Student: The target is a YqaI-like protein. What is its binding site like?

Tutor: Helices, strands and loops form a patch of aromatic and aliphatic side chains, accompanied by several acidic ones.

Student: Here is the target sequence: MAIDLEHPVVTAIRRYGYPDPEPEPFGDDFFGNEVYPGDTILVLDDEFFLKDELSEDAIAILEHFGAVEITAK

And here is the starting design, a 75-residue minibinder: NEAFRMLDALLDQAFRELEQRPVPRRVRRDASQMLIVQRVALRARRRAGRPPTRDEVRFIQFLANKVIRALRAAS

Co-folded model of the target and the binder:
Amino acid sequence: MAIDLEHPVVTAIRRYGYPDPEPEPFGDDFFGNEVYPGDTILVLDDEFFLKDELSEDAIAILEHFGAVEITAK
Amino acid sequence: NEAFRMLDALLDQAFRELEQRPVPRRVRRDASQMLIVQRVALRARRRAGRPPTRDEVRFIQFLANKVIRALRAAS
Repeated sequence: MAIDLEHPVVTAIRRYGYPDPEPEPFGDDFFGNEVYPGDTILVLDDEFFLKDELSEDAIAILEHFGAVEITAK
Repeated sequence: NEAFRMLDALLDQAFRELEQRPVPRRVRRDASQMLIVQRVALRARRRAGRPPTRDEVRFIQFLANKVIRALRAAS
């Protein structure tokens, strides 16, 4: 159950005039980079990495060890 | 098990080189990222409950030593 729904209606009312909500980030990757929906990430075990912040060699290591490339939602 | 200890020791050596050598900020960032990713990969293998394969060992050895060489060349 998604109990962390900081009710968007309540937040919009406080902001007067019901503005469009700001985009929600997906989260921070292992290195602290903010990841947004639509970004390409590599997932290995329970960690994820923003692909655009990784060197070619770092990507190769992760993929060699079974990281999966996905699009953050 | 013995492969994990050997690879951890190599990564420890590489991190020591990184800490000790005066290198440009970008070189330090790239080396740090590489070594950290190698640790994460080894942790994933350890959590899977099997030793790294021969190819995985060779890959980590190659890249960790590449990092060490780059640090020595840049310092």

Tutor: The binder meets that site with its second and third helices. Every structure and outcome we discuss is computed, not measured.

Student: Round one is V37Y+D55Y+E56Q. Binder Val37, on helix 2, sits against target Phe31, Ala58, Ile61 and Leu62. On helix 3, Asp55 grazes target His64 and Glu56 rests on target Phe65.

Tutor: It ranks far lower than the start, with no reliable predicted pose. Tyrosine may be too large for valine's enclosed space, though the other edits could contribute.

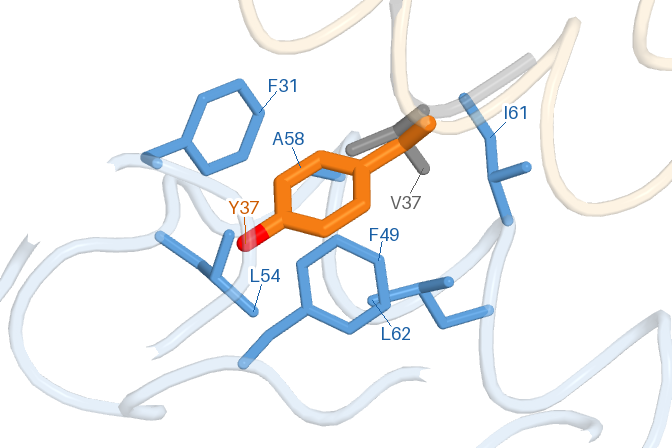
V37Y is overlaid on the earlier pose, old side chain gray and new orange, with target residues including Phe31, Ile61 and Leu62 in blue. Throughout, dashed lines are the polar contacts of just the one model drawn; the text goes by what most predictions agree on, which may be fewer bonds.

Student: Round two is M34G+I36W+E56F. Besides Glu56, it changes binder Met34, which touches target Asp57 and Ala58, and Ile36, which meets the target's loop residues Phe30 and Phe31.

Tutor: This also ranks far lower, and its placement is uncertain. Glycine may loosen helix 2, or the new rings may crowd the interface.

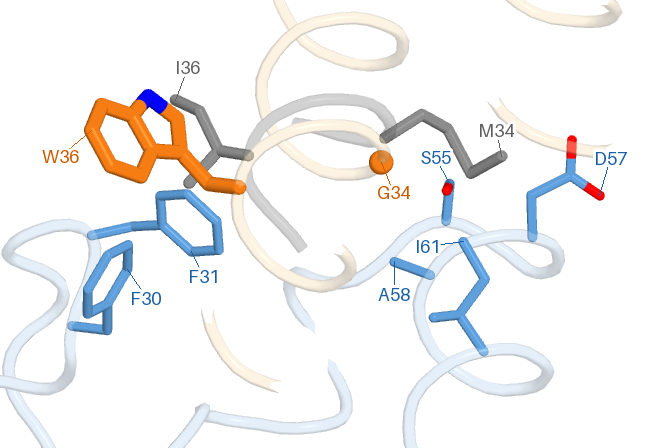
M34G and I36W appear with target Phe30, Phe31, Asp57 and Ala58.

Student: What about round three, V37W+V40F? Binder Val40, a turn along from Val37, contacts target Phe30 and Phe49.

Tutor: It ranks far below the start, without a dependable pose. As with tyrosine, I suspect that a large ring does not fit at position 37.

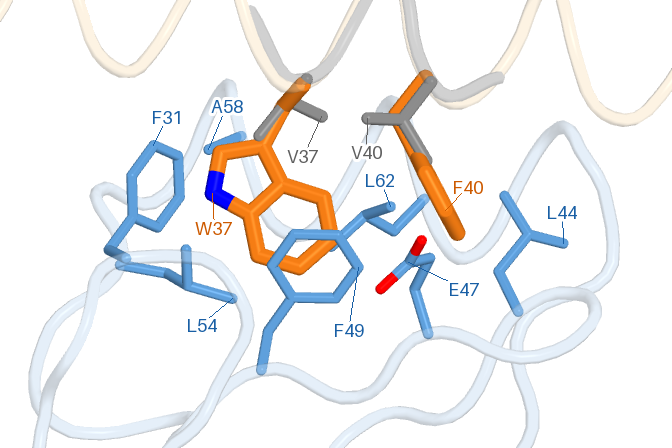
V37W and V40F are overlaid on the earlier pose near target Phe31, Phe49 and Leu62.

Student: Round four, I36M+E56G, again changes binder Ile36, beside target Phe30 and Phe31, and Glu56, beside target Phe65.

Tutor: The pair ranks far lower, with no trustworthy contacts to inspect. Glycine leaves no side chain to cover Phe65 and may destabilize helix 3, but methionine's effect cannot be separated out.

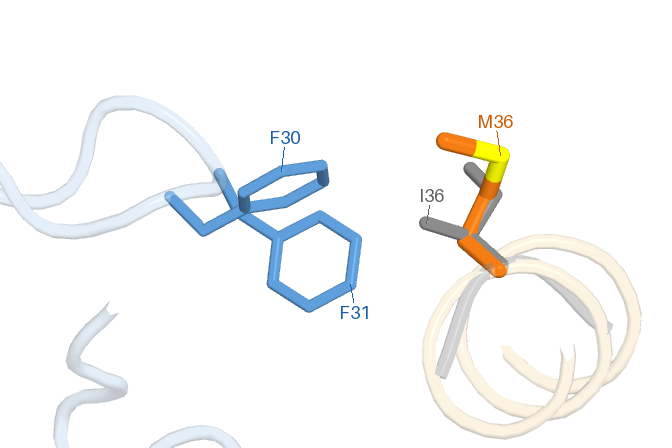
I36M is overlaid on the earlier pose beside target Phe30 and Phe31.

Student: Round five is A41M+K66S. Binder Ala41 touches target Phe65, and Lys66 forms a salt bridge with target Asp57.

Tutor: The ranking is far lower, and no clear pose emerges. Methionine may be too long here, and serine cannot supply lysine's positive charge.

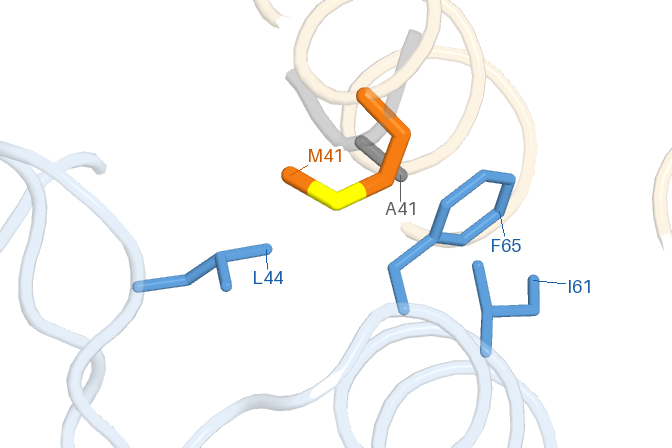
A41M is shown with target Leu44, Ile61 and Phe65.

Student: Round six is Q33N+Q38L. Binder Gln33 lies against target Phe31 and Leu54 and hydrogen-bonds to the backbone of Glu53 and Ser55. Binder Gln38 touches target Ile61.

Tutor: It ranks far lower. Asn33 keeps only the Phe31 contact, while Leu38 still meets Ile61. Asparagine, one carbon shorter, probably cannot reach all of glutamine's partners.

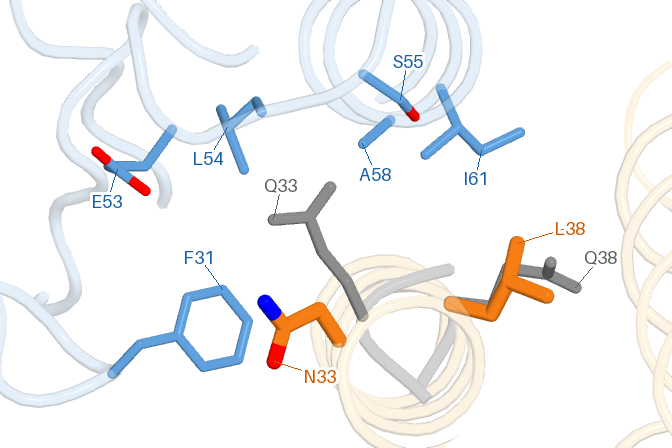
Q33N and Q38L appear with target Phe31, Glu53, Ser55 and Ile61.

Student: And round seven, A44N+E56Y? Binder Ala44 sits against target Leu44 and Asp45, and Glu56 against target Phe65.

Tutor: That ranks far lower, so the start remains the current lead. The binder adopts a different pose in which neither new residue holds a steady contact, suggesting that at least one fits the original arrangement poorly.

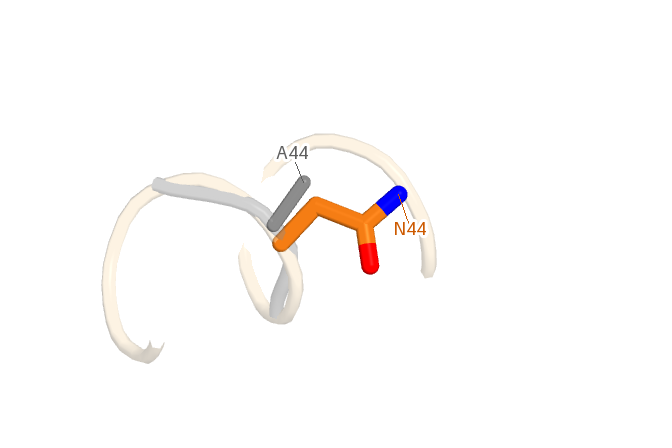
A44N is shown with the old binder overlaid on the new pose and no target residue close enough to draw.

Student: Round eight is M34N+F59A. Binder Met34 touches target Asp57 and Ala58, while Phe59, on helix 3, covers target Ala60, Ile61 and His64.

Tutor: This ranks higher and becomes the current lead. Asn34 hydrogen-bonds to target Ser55 and the backbone of Ala58, and Ala59 touches only His64. The new polar bonds may help, as may the reduced bulk against the target helix.

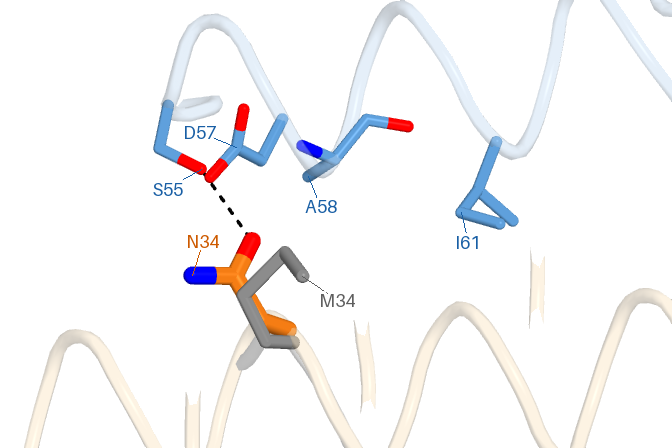
M34N is shown with target Ser55, Asp57, Ala58 and Ile61.

Student: Round nine applies Q33S+A59L to that lead. Binder Gln33 bonds to the target backbone at Glu53 and Ser55, and Ala59 touches target His64.

Tutor: It ranks far lower and lacks a convincing pose. Serine is probably too short to replace glutamine. Leucine's role is unclear, since the larger phenylalanine fits there in the start.

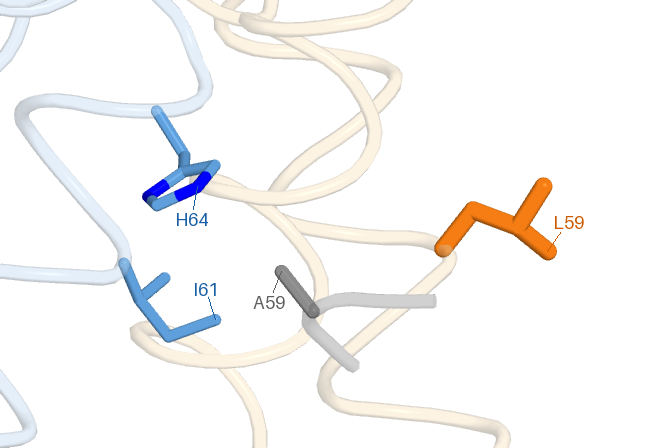
A59L is overlaid on the earlier pose near target Ile61 and His64.

Student: Round ten is I36H+R45V. Binder Ile36 meets target Phe30 and Phe31, while Arg45 leans on target Phe65 and hydrogen-bonds to its backbone.

Tutor: The variant ranks higher, and both edits carry forward. His36 keeps both aromatic neighbors, and Val45 touches Phe65 without the hydrogen bond. Elsewhere, binder Arg43 gains a salt bridge with target Asp45, so helix 2 may settle more favorably overall.

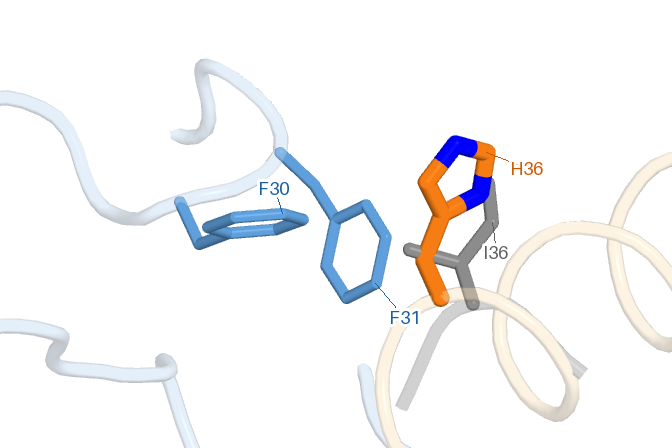
I36H appears beside target Phe30 and Phe31.

Student: Round eleven is Q33E+Q38L+A41V. Binder Gln33 touches target Phe31, Leu54 and Ala58 alongside its backbone bonds. Binder Gln38 meets target Ile61, and Ala41 meets target Phe65.

Tutor: Together they rank higher, giving a new current lead. Glu33 keeps Phe31 and Leu54 and bonds to both the side chain and backbone of target Ser55. Leu38 stays on Ile61, and Val41 spans Ile61 and Phe65. Glutamate preserves glutamine's reach and valine may fill a small gap, but no edit earns the credit alone.

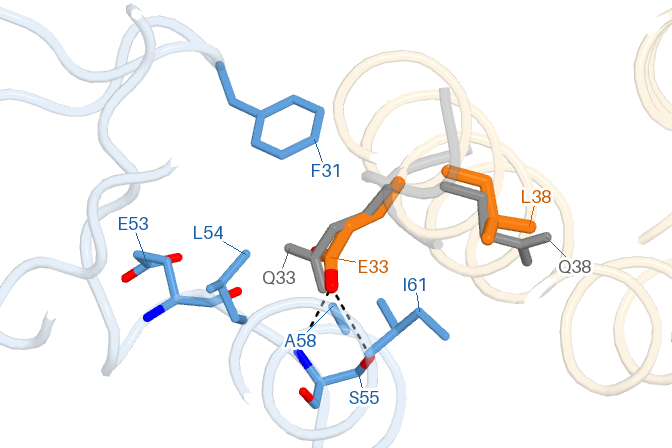
Q33E and Q38L are shown with target Phe31, Leu54, Ser55 and Ile61.

Student: How does round twelve, V40F+I60T, fare? Binder Val40 contacts target Phe30, Glu47 and Phe49, and Ile60 rests on target Phe65.

Tutor: It ranks about level, so the current lead stays. Phe40 additionally reaches target Leu44, Asp45 and Leu62, whereas Thr60 only brushes Ile61 and Phe65. A gain and a loss may cancel. This also points toward tryptophan as the trouble in round three.

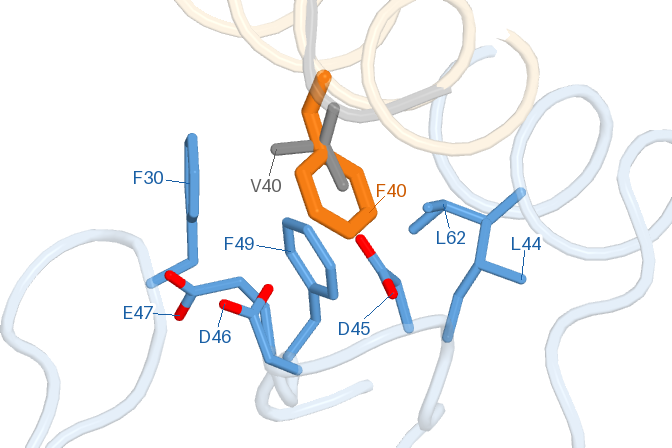
V40F appears among target Phe30, Leu44, Glu47, Phe49 and Leu62.

Student: Round thirteen is V41L+V45Y. Both binder valines touch target Phe65, and Val41 also meets target Ile61.

Tutor: This ranks far below the current lead. Leu41 trades Ile61 for target Leu44, Tyr45 hardly reaches Phe65, and binder Val37 loses target Phe31. The larger side chains may shift helix 2 out of its seat.

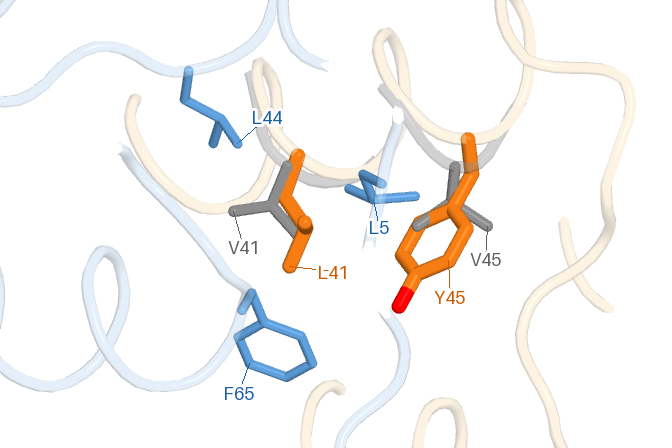
V41L and V45Y are shown with target Leu5, Leu44 and Phe65, the old binder overlaid on the new pose.

Student: Round fourteen is L42A+A44R. Binder Leu42 has no lasting target contact, and Ala44 touches target Leu44 and Asp45.

Tutor: The ranking is essentially unchanged, and neither edit is kept. Arg44 retains both contacts, adding a salt bridge to Asp45 and a hydrogen bond to the backbone of target Phe65. Binder Arg43 switches from Asp45 to target Asp46, so the charge pairing may be largely redistributed.

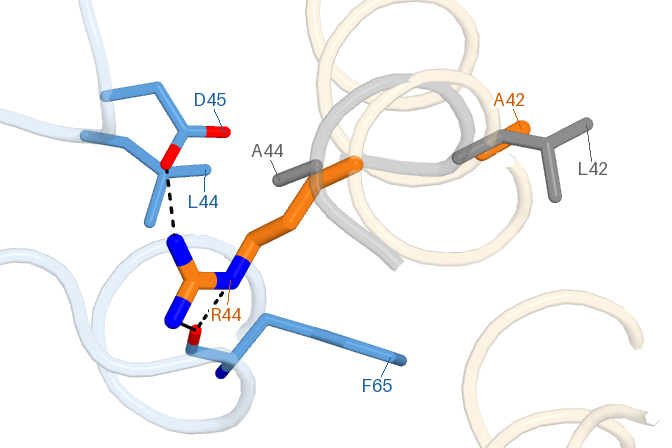
A44R and L42A appear with target Leu44, Asp45 and Phe65.

Student: Round fifteen is E33I+N34R. Binder Glu33 and Asn34 both hydrogen-bond to target Ser55, and Glu33 also touches target Phe31 and Leu54.

Tutor: It ranks far lower. Ile33 keeps only Phe31, while Arg34 lies along the target helix and forms a salt bridge with its Asp57. That apparently cannot make up for losing the bonds to Ser55.

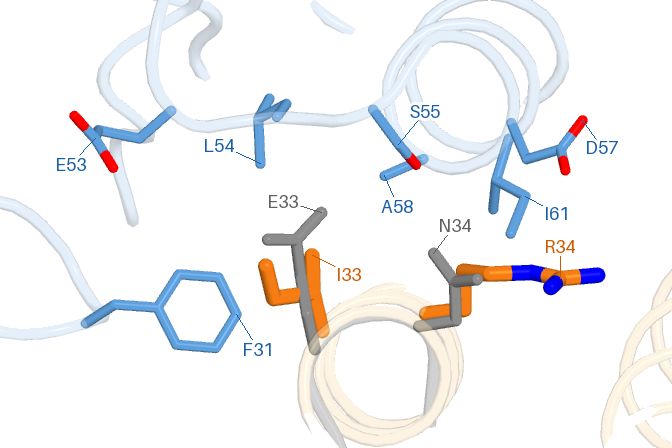
E33I and N34R are shown with target Phe31, Ser55, Asp57 and Ile61.

Student: Round sixteen is E33N+H36L. Binder Glu33 has those same partners, and His36 touches target Phe31.

Tutor: This one ranks lower. Asn33 keeps Phe31 and bonds to the backbone of target Glu53, but loses Leu54 and Ser55. Leu36 touches target Phe30 and Phe31. Shortening position 33 is again a plausible cause.

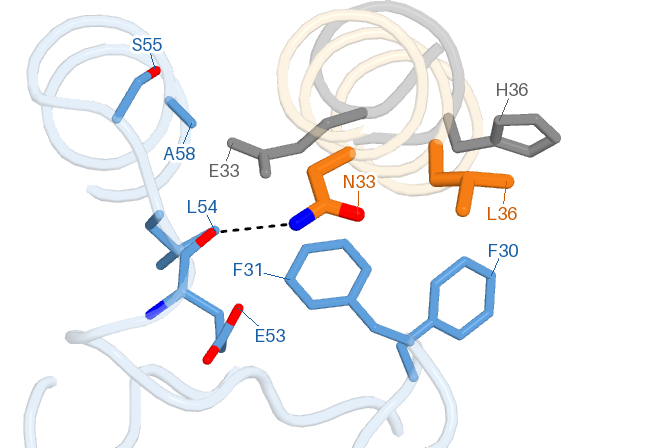
E33N and H36L appear with target Phe30, Phe31, Glu53 and Ser55.

Student: Which design is best overall?

Tutor: The lead from round eleven, which ranks far higher than the start and has a confidently predicted interface. It carries Q33E+M34N+I36H+Q38L+A41V+R45V+F59A.

Its sequence is: NEAFRMLDALLDQAFRELEQRPVPRRVRRDASENLHVLRVVLRAVRRAGRPPTRDEVRAIQFLANKVIRALRAAS

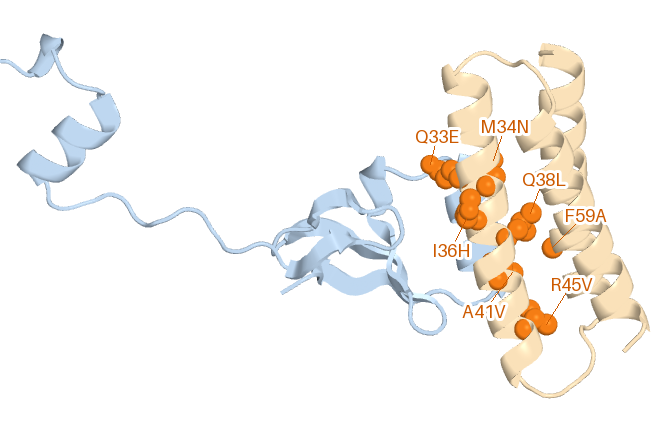
The whole final complex shows the target in pale blue and the binder in pale orange, with side chains that differ from the start as orange spheres.

Student: So what does this target want from a binder?

Tutor: The edits come in groups, so preferences at single positions are inferences. The predictions favor modest hydrophobic side chains along helix 2: Val37, Leu38, Val40, Val41 and Val45 together cover target Phe30, Phe31, Phe49, Ile61, Leu62 and Phe65, with binder His36 also on Phe31. They favor hydrogen bonding to target Ser55, from a polar residue of glutamate's length at binder position 33 and asparagine at 34.

Binder Arg43, Arg47 and Lys66 supply positive charge for target Asp45, Asp46, Glu47 and Asp57. On helix 3, Glu56, a small Ala59 and Ile60 gather around target Phe65, while Leu63 covers target Ile61.

The predictions disfavor variants with large rings at binder position 37, side chains longer than valine at 41, short or nonpolar residues at 33, or a replacement for Glu56. Positions 40 and 44 appear able to take more bulk, but the variants with those extra contacts bring no gain in predicted binding.